User: What is the target, and what kind of site does it offer?

Expert: It is an XRE family transcriptional regulator from Actinomycetes, possibly just one domain of it. The site is mostly helical, mixing charged, small polar and hydrophobic side chains. Every structure and binding outcome here comes from computation, not experiment.

User: The target sequence is: MTPKNSQTMKPATAAKKLGIYLPAAPQEFQDSPVTREAYAELQANPPEWLAELRRNGPHPRPVVAQKLNVSISGLTRGGITEPLTTAEIAELLQSPPQWLVVERATHAAVRAETLRVKEEKRKKAATKEARENAAAKREAPKGTKRNS

The starting design, a 67-residue minibinder, is: NNDSDISKEELIEKIRNLLEIIIMNIRILERALENGDSDVSPEELEEMIRDIFILIKILIRIIKKLQ

In silico complex, binder last:
Amino acid sequence: MTPKNSQTMKPATAAKKLGIYLPAAPQEFQDSPVTREAYAELQANPPEWLAELRRNGPHPRPVVAQKLNVSISGLTRGGITEPLTTAEIAELLQSPPQWLVVERATHAAVRAETLRVKEEKRKKAATKEARENAAAKREAPKGTKRNS
Amino acid sequence: NNDSDISKEELIEKIRNLLEIIIMNIRILERALENGDSDVSPEELEEMIRDIFILIKILIRIIKKLQ
């Protein structure tokens, strides 16, 4: 029953990759699996409906979160449960309500903490590798002196 | 600029702010689990849980600075 579509993606997946709100796309797009070739064509030569959605929205909540610099959870706390247009996002940024000011600051703190932890782990891994390399040289080389 | 140490009062304020945000996230998560709200996808739930975990880690670090 299911057709053989090893080189296709669901419309929802394609919409996510394109950064668009699926229900606002043409019904034809919503109804059909997207081949890798069709996806590449949409990217290379965006039809007007795609260019319009990318430019003006309504944008899906993950794109709204990115544009507002908040987490998706922060959108929920702020009561943003629907897609927003570019104009609506611009208005929020121009005159930020207090929930948005708090959520942007919190998101920045969380991202900074995540990056700090990542950098610390990278530095520890580099130090461990350097110690292991040095230890391997002491065990392998013949030049070690034990005079007392 | 010569007193780079953060005061106890400032640390306590940071703790209050973090606690408020953590509590708000927990209440939203609780509502989503109770009602099965279609606006909150499984991926969004996972992100909420992960954010709560990160906020708790930051909170613990700030509490340690009060020690």

How does I21T/M48H/L55M fare?

Expert: It is a poorer predicted binder than the start, which remains the running best. Binder position 21 lies in helix 1, and 48 and 55 in helix 2. Neither design docks convincingly, so contacts offer no explanation.

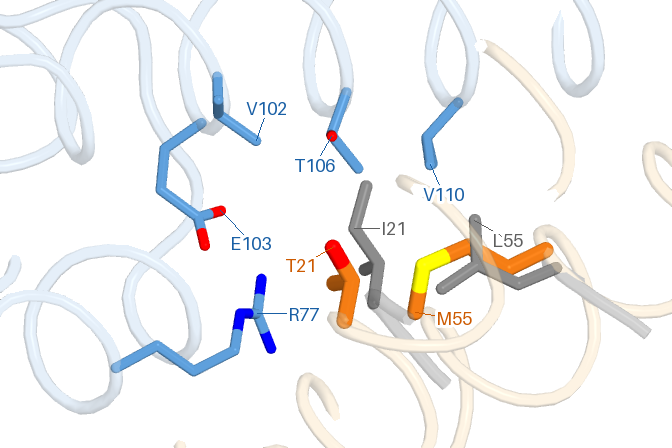
I21T and L55M near target Arg77, Thr106 and Val110, with old side chains gray, new ones orange and target residues blue. These views use one predicted model apiece and draw its polar contacts as dashes; the text follows the consensus of the predictions, so the two can differ.

User: What about D39N/L55E?

Expert: Predicted affinity falls, and the start is kept. The binder loses a charge in its loop and gains one in helix 2, but still has no reliable placement to interpret.

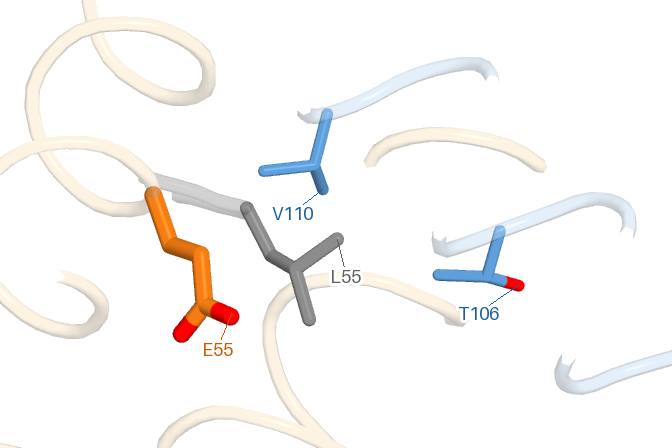
L55E with target Thr106 and Val110.

User: And I21H/D51E?

Expert: This step is computed to be favorable and becomes the running best. A defined pose appears, with binder His21 hydrogen-bonding to and resting against target Arg77 and Thr106. Binder Glu51 hydrogen-bonds to target Ser73 and forms a salt bridge with target Arg77. A polar ring and a longer acid plausibly suit this polar patch, though their contributions cannot be separated.

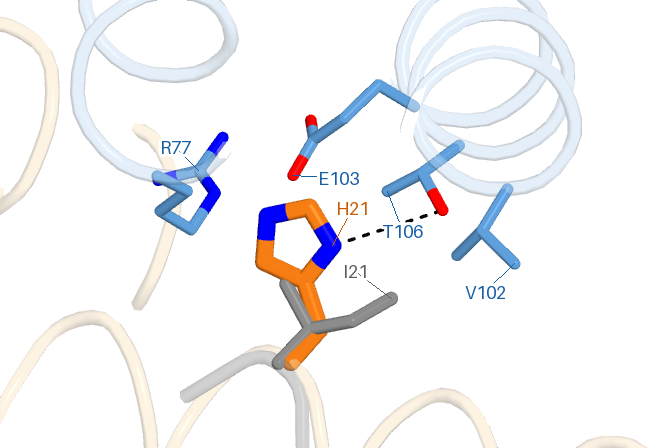
I21H with target Arg77, Val102, Glu103 and Thr106.

User: What does E44D do?

Expert: It is expected to give a weaker binder and is dropped. In helix 2, binder Glu44 forms a salt bridge with target Arg61 and touches target Ile72. With aspartate the pose becomes uncertain, perhaps because this version of the binder relies on glutamate's reach.

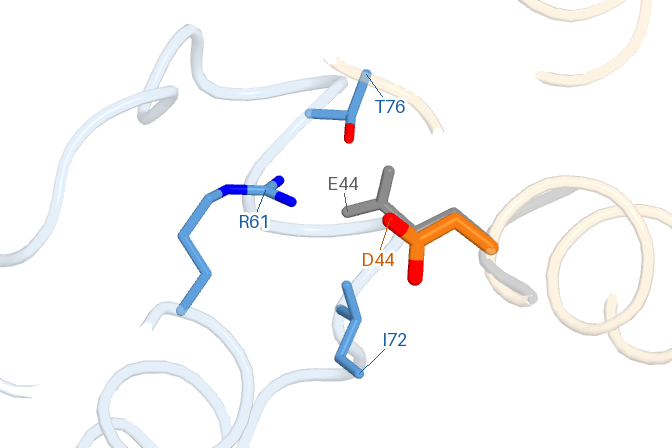
E44D with target Arg61, Ile72 and Thr76, the variant laid onto the earlier design's pose.

User: What happens with R61M in the binder?

Expert: Predicted affinity falls sharply, so the mutation is discarded. Binder Arg61, in helix 2, pairs with target Glu113 and lies against target Arg116 despite their like charges. Methionine cannot form a salt bridge, and the design no longer docks reliably, suggesting that the attraction outweighs the repulsion.

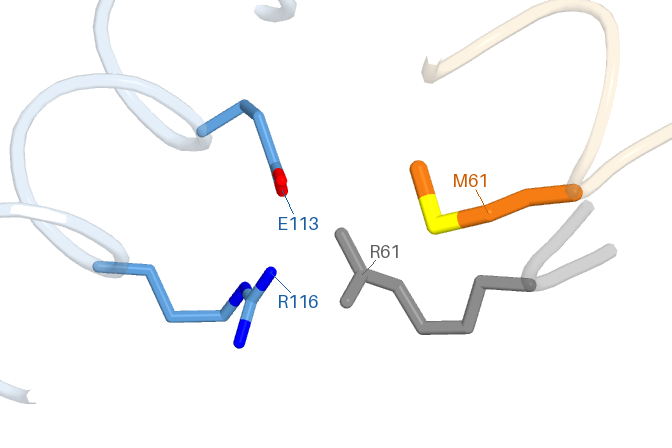
R61M with target Glu113 and Arg116.

User: How about E47Y/I58R?

Expert: It scores far below the running best in the predictions, and neither helix 2 mutation is kept. Binder Glu47 touches target Ser71 and Ile72 and hydrogen-bonds to the backbone of target Ile72 and Ser73, while binder Ile58 sits against target Ala109 and Glu113. The variant has no dependable pose. Losing those hydrogen bonds or putting a charge in place of a packing residue could be responsible.

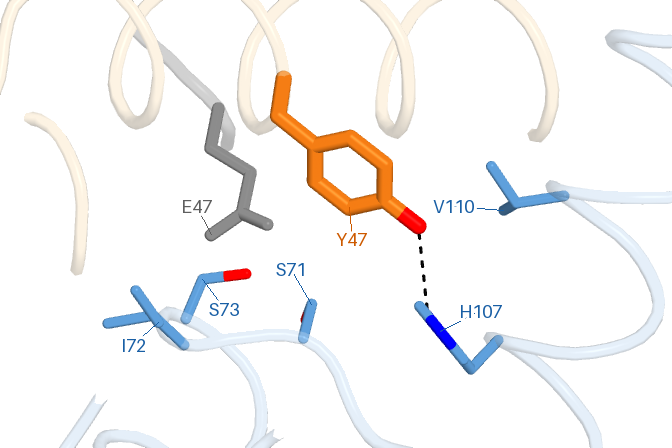
E47Y with target Ser71, Ile72, Ser73, His107 and Val110.

User: And K57R?

Expert: This is a better predicted binder and takes over as the running best. In helix 2, binder Lys57 only grazes target Glu113 and Val117. Arginine packs against both and forms salt bridges with target Glu113 and Glu120, probably because its broad charged tip can span the two acids. Binder Glu51 also gains contact with target Val110.

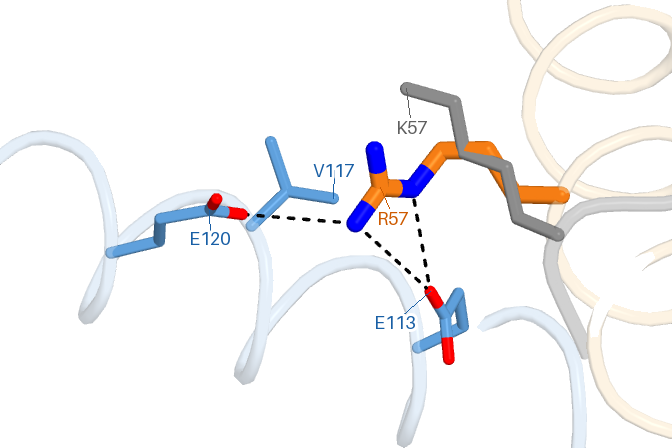
K57R with target Glu113, Val117 and Glu120.

User: What does E43D/E51L/I58L give?

Expert: This helix 2 combination is computed to be unfavorable and is set aside. Binder Asp43 loses glutamate's faint contact with target Lys16. Binder Leu51 still touches target Val110 but cannot make glutamate's hydrogen bond to target Ser71, while binder Leu58 keeps isoleucine's partners. Elsewhere, binder Asn25 loses its hydrogen bond to target Ser73, and binder Ile28 and Glu44 lose packing. The lost polar bonds may matter, but no mutation is isolated.

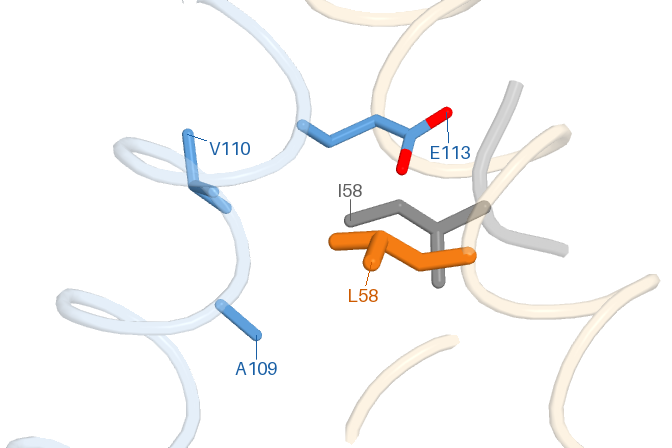
I58L with target Ala109, Val110 and Glu113.

User: What about V40H?

Expert: Predicted affinity rises, making this the running best. Binder Val40, in the loop, has no lasting target contact, whereas histidine lies against target Thr76 and hydrogen-bonds to it. This new anchor apparently outweighs losing the binder His21 bond to target Arg77 and the binder Glu51 contact with target Val110.

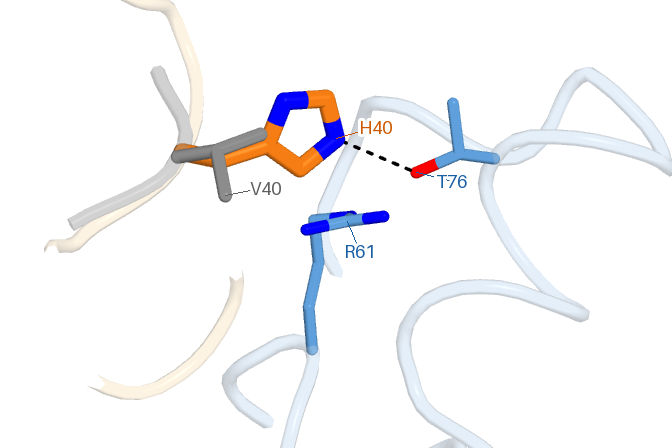
V40H with target Arg61 and Thr76, the old binder laid onto the new pose.

User: How does H21F/E44D/L59A compare?

Expert: It is a much poorer predicted binder and is not retained. Binder Phe21 packs more widely than histidine but cannot make its hydrogen bonds to target Glu103 and Thr106. Binder Asp44 loses the salt bridge with target Arg61, and binder position 59, in helix 2, stays out of contact. Extra packing seems not to repay the polar losses, although alanine could also affect the fold.

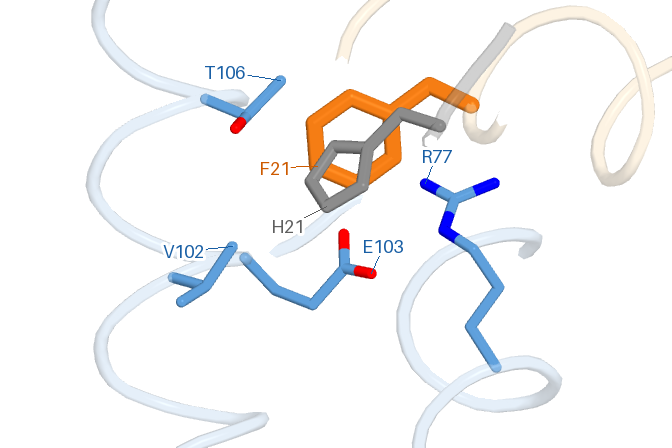
H21F with target Arg77, Val102, Glu103 and Thr106.

User: And M24D/M48Y?

Expert: Predicted affinity falls, so the running best stands. In helix 1, binder Asp24 replaces methionine's packing against target Arg77 with a salt bridge. Binder Tyr48 gives up methionine's contact with target Ser73 and only brushes target Ile72. Binder His21 regains its bond to target Arg77, but binder Asn25 loses its own, and binder Ile28 and His40 lose interactions with target Thr76. The new charge pair seems insufficient to offset this disruption.

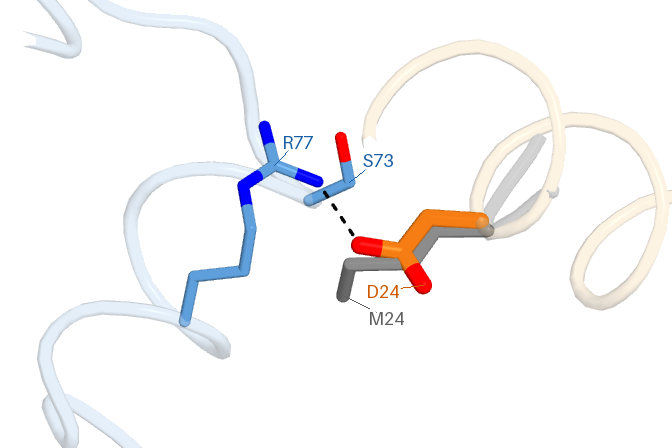
M24D with target Ser73 and Arg77, the old binder laid onto the new pose.

User: What about M24Q/E44D?

Expert: Predicted affinity is about unchanged, and neither mutation is adopted. Binder Gln24 packs against target Arg77 as methionine does. Binder Asp44 keeps its contact with target Ile72 but loses the bridge to target Arg61, which may be less important in this design.

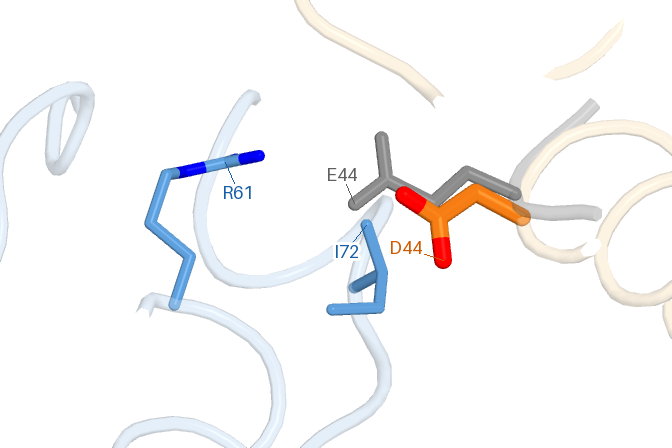
E44D with target Arg61 and Ile72.

User: What does G36P do?

Expert: It is computed to be unfavorable, and glycine stays. Neither residue has a steady target contact from this binder loop position, yet binder His40 loses its hydrogen bond to target Thr76. Proline's restricted backbone may reshape the loop.

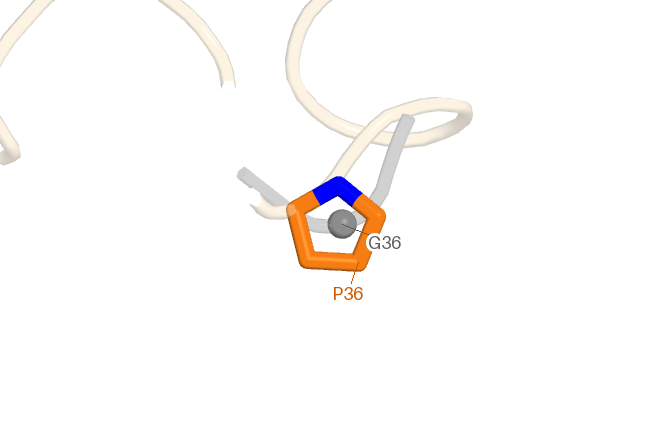
G36P, the old binder laid onto the new pose, with no target residue close enough to draw.

User: How about I28F/D39I?

Expert: This is expected to be a stronger binder and becomes the running best. In helix 1, binder Phe28 extends isoleucine's packing from target Thr76 to Arg77. In the loop, binder Ile39 lightly touches target Arg61, Thr76 and Thr81, where aspartate has no steady contact. Binder His21 also settles against target Glu103. Better surface coverage is a likely reason, with either mutation or both contributing.

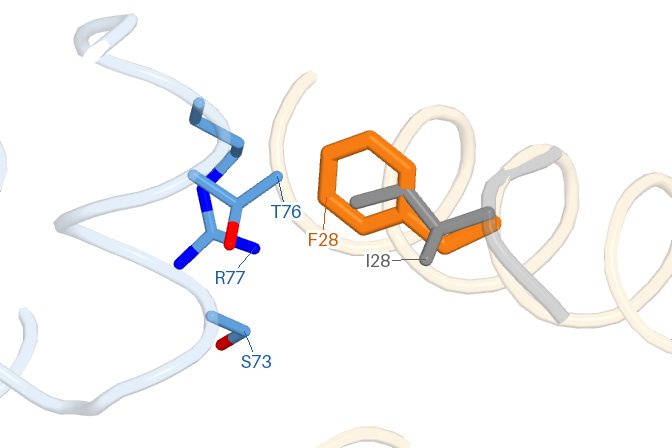
I28F with target Ser73, Thr76 and Arg77.

User: And I54A?

Expert: It scores below the running best in the predictions and is dropped. Binder Ile54, in helix 2, packs against target Val110 and Glu113, which alanine scarcely reaches. Binder His21 also loses packing with target Arg77, and binder His40 lets go of target Thr76, suggesting that hydrophobic bulk here helps seat the whole binder.

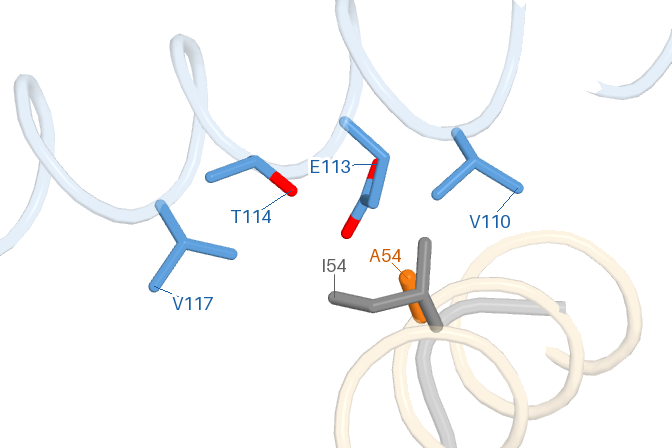
I54A with target Val110, Glu113, Thr114 and Val117.

User: What comes of E13A/R16K/E44D?

Expert: Predicted affinity rises, and all three mutations enter the running best. Binder positions 13 and 16, in helix 1, make no steady target contact before or after. Binder Glu44 already lacks its salt bridge here, and aspartate preserves the contact with target Ile72. Binder Asn17 replaces His21 in hydrogen-bonding to target Thr106, and binder Ile39 packs more firmly against target Thr81. The mutated residues' own contacts do not explain the gain.

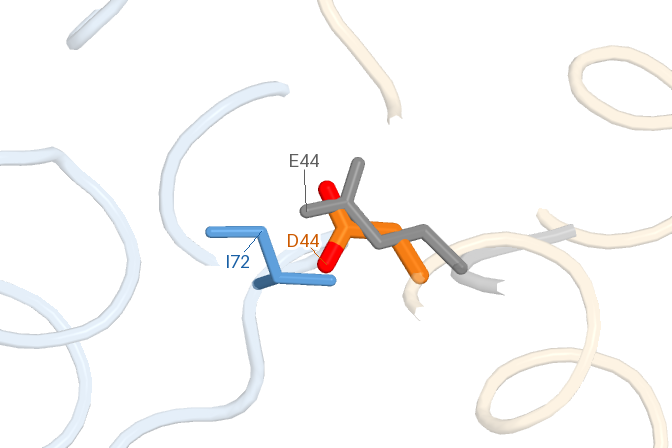
E44D with target Ile72.

User: And N17K/E43D/L55V?

Expert: It is a comparable predicted binder, so the running best is unchanged. Binder Lys17 trades asparagine's hydrogen bond to target Thr106 for packing against target Val102. Binder Asp43 keeps a salt bridge with target Lys16, while binder Val55 touches target Val110 more lightly than leucine. Binder His21 also loses its interactions with target Glu103. Why these losses cost so little is unclear.

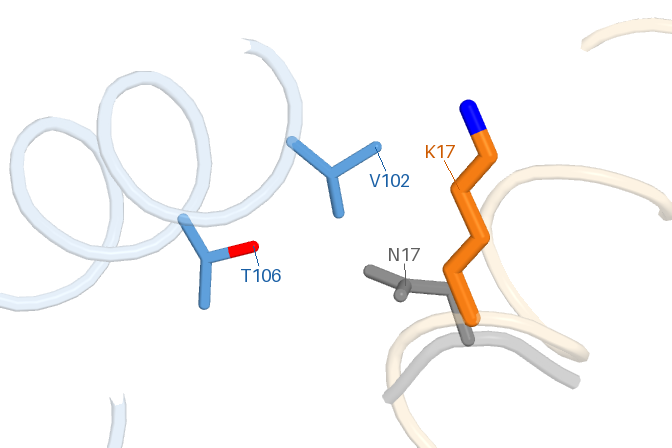
N17K with target Val102 and Thr106.

User: Which design is best overall?

Expert: The one carrying E13A/R16K/I21H/I28F/D39I/V40H/E44D/D51E/K57R. It is a far better predicted binder than the start, with a confidently modelled interface.

Its sequence is: NNDSDISKEELIAKIKNLLEHIIMNIRFLERALENGDSIHSPEDLEEMIREIFILIRILIRIIKKLQ

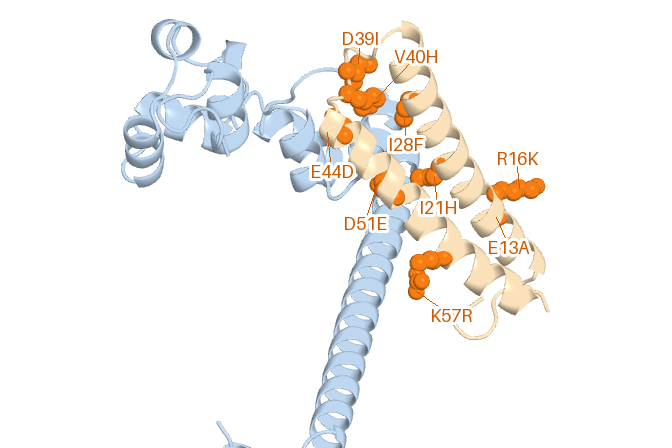
The final complex, with the target pale blue, the binder pale orange and side chains that differ from the start as orange spheres.

User: What does this target want from a binder?

Expert: The predictions favor arginines at binder positions 57 and 61, both pairing with target Glu113 and the former also with target Glu120. Beside them, hydrophobic binder Ile54, Leu55 and Ile58 cover the patch around target Val110.

Around target Ser71, Ser73, Thr76, Arg77 and Glu103, they favor hydrogen-bonding side chains: binder His21, Asn25, His40 and Glu51. Binder Met24, Phe28, Ile39 and Met48 add packing, though several of these preferences rest on combined mutations. The choice of acid at binder position 44 depends on the surrounding design.

They disfavor removing the binder's charge at 61, shrinking 54 to alanine or putting proline at 36. Less certainly, they argue against swapping the binder's polar residues at 21 and 51 for hydrophobic ones, or pairing tyrosine at 47 with arginine at 58.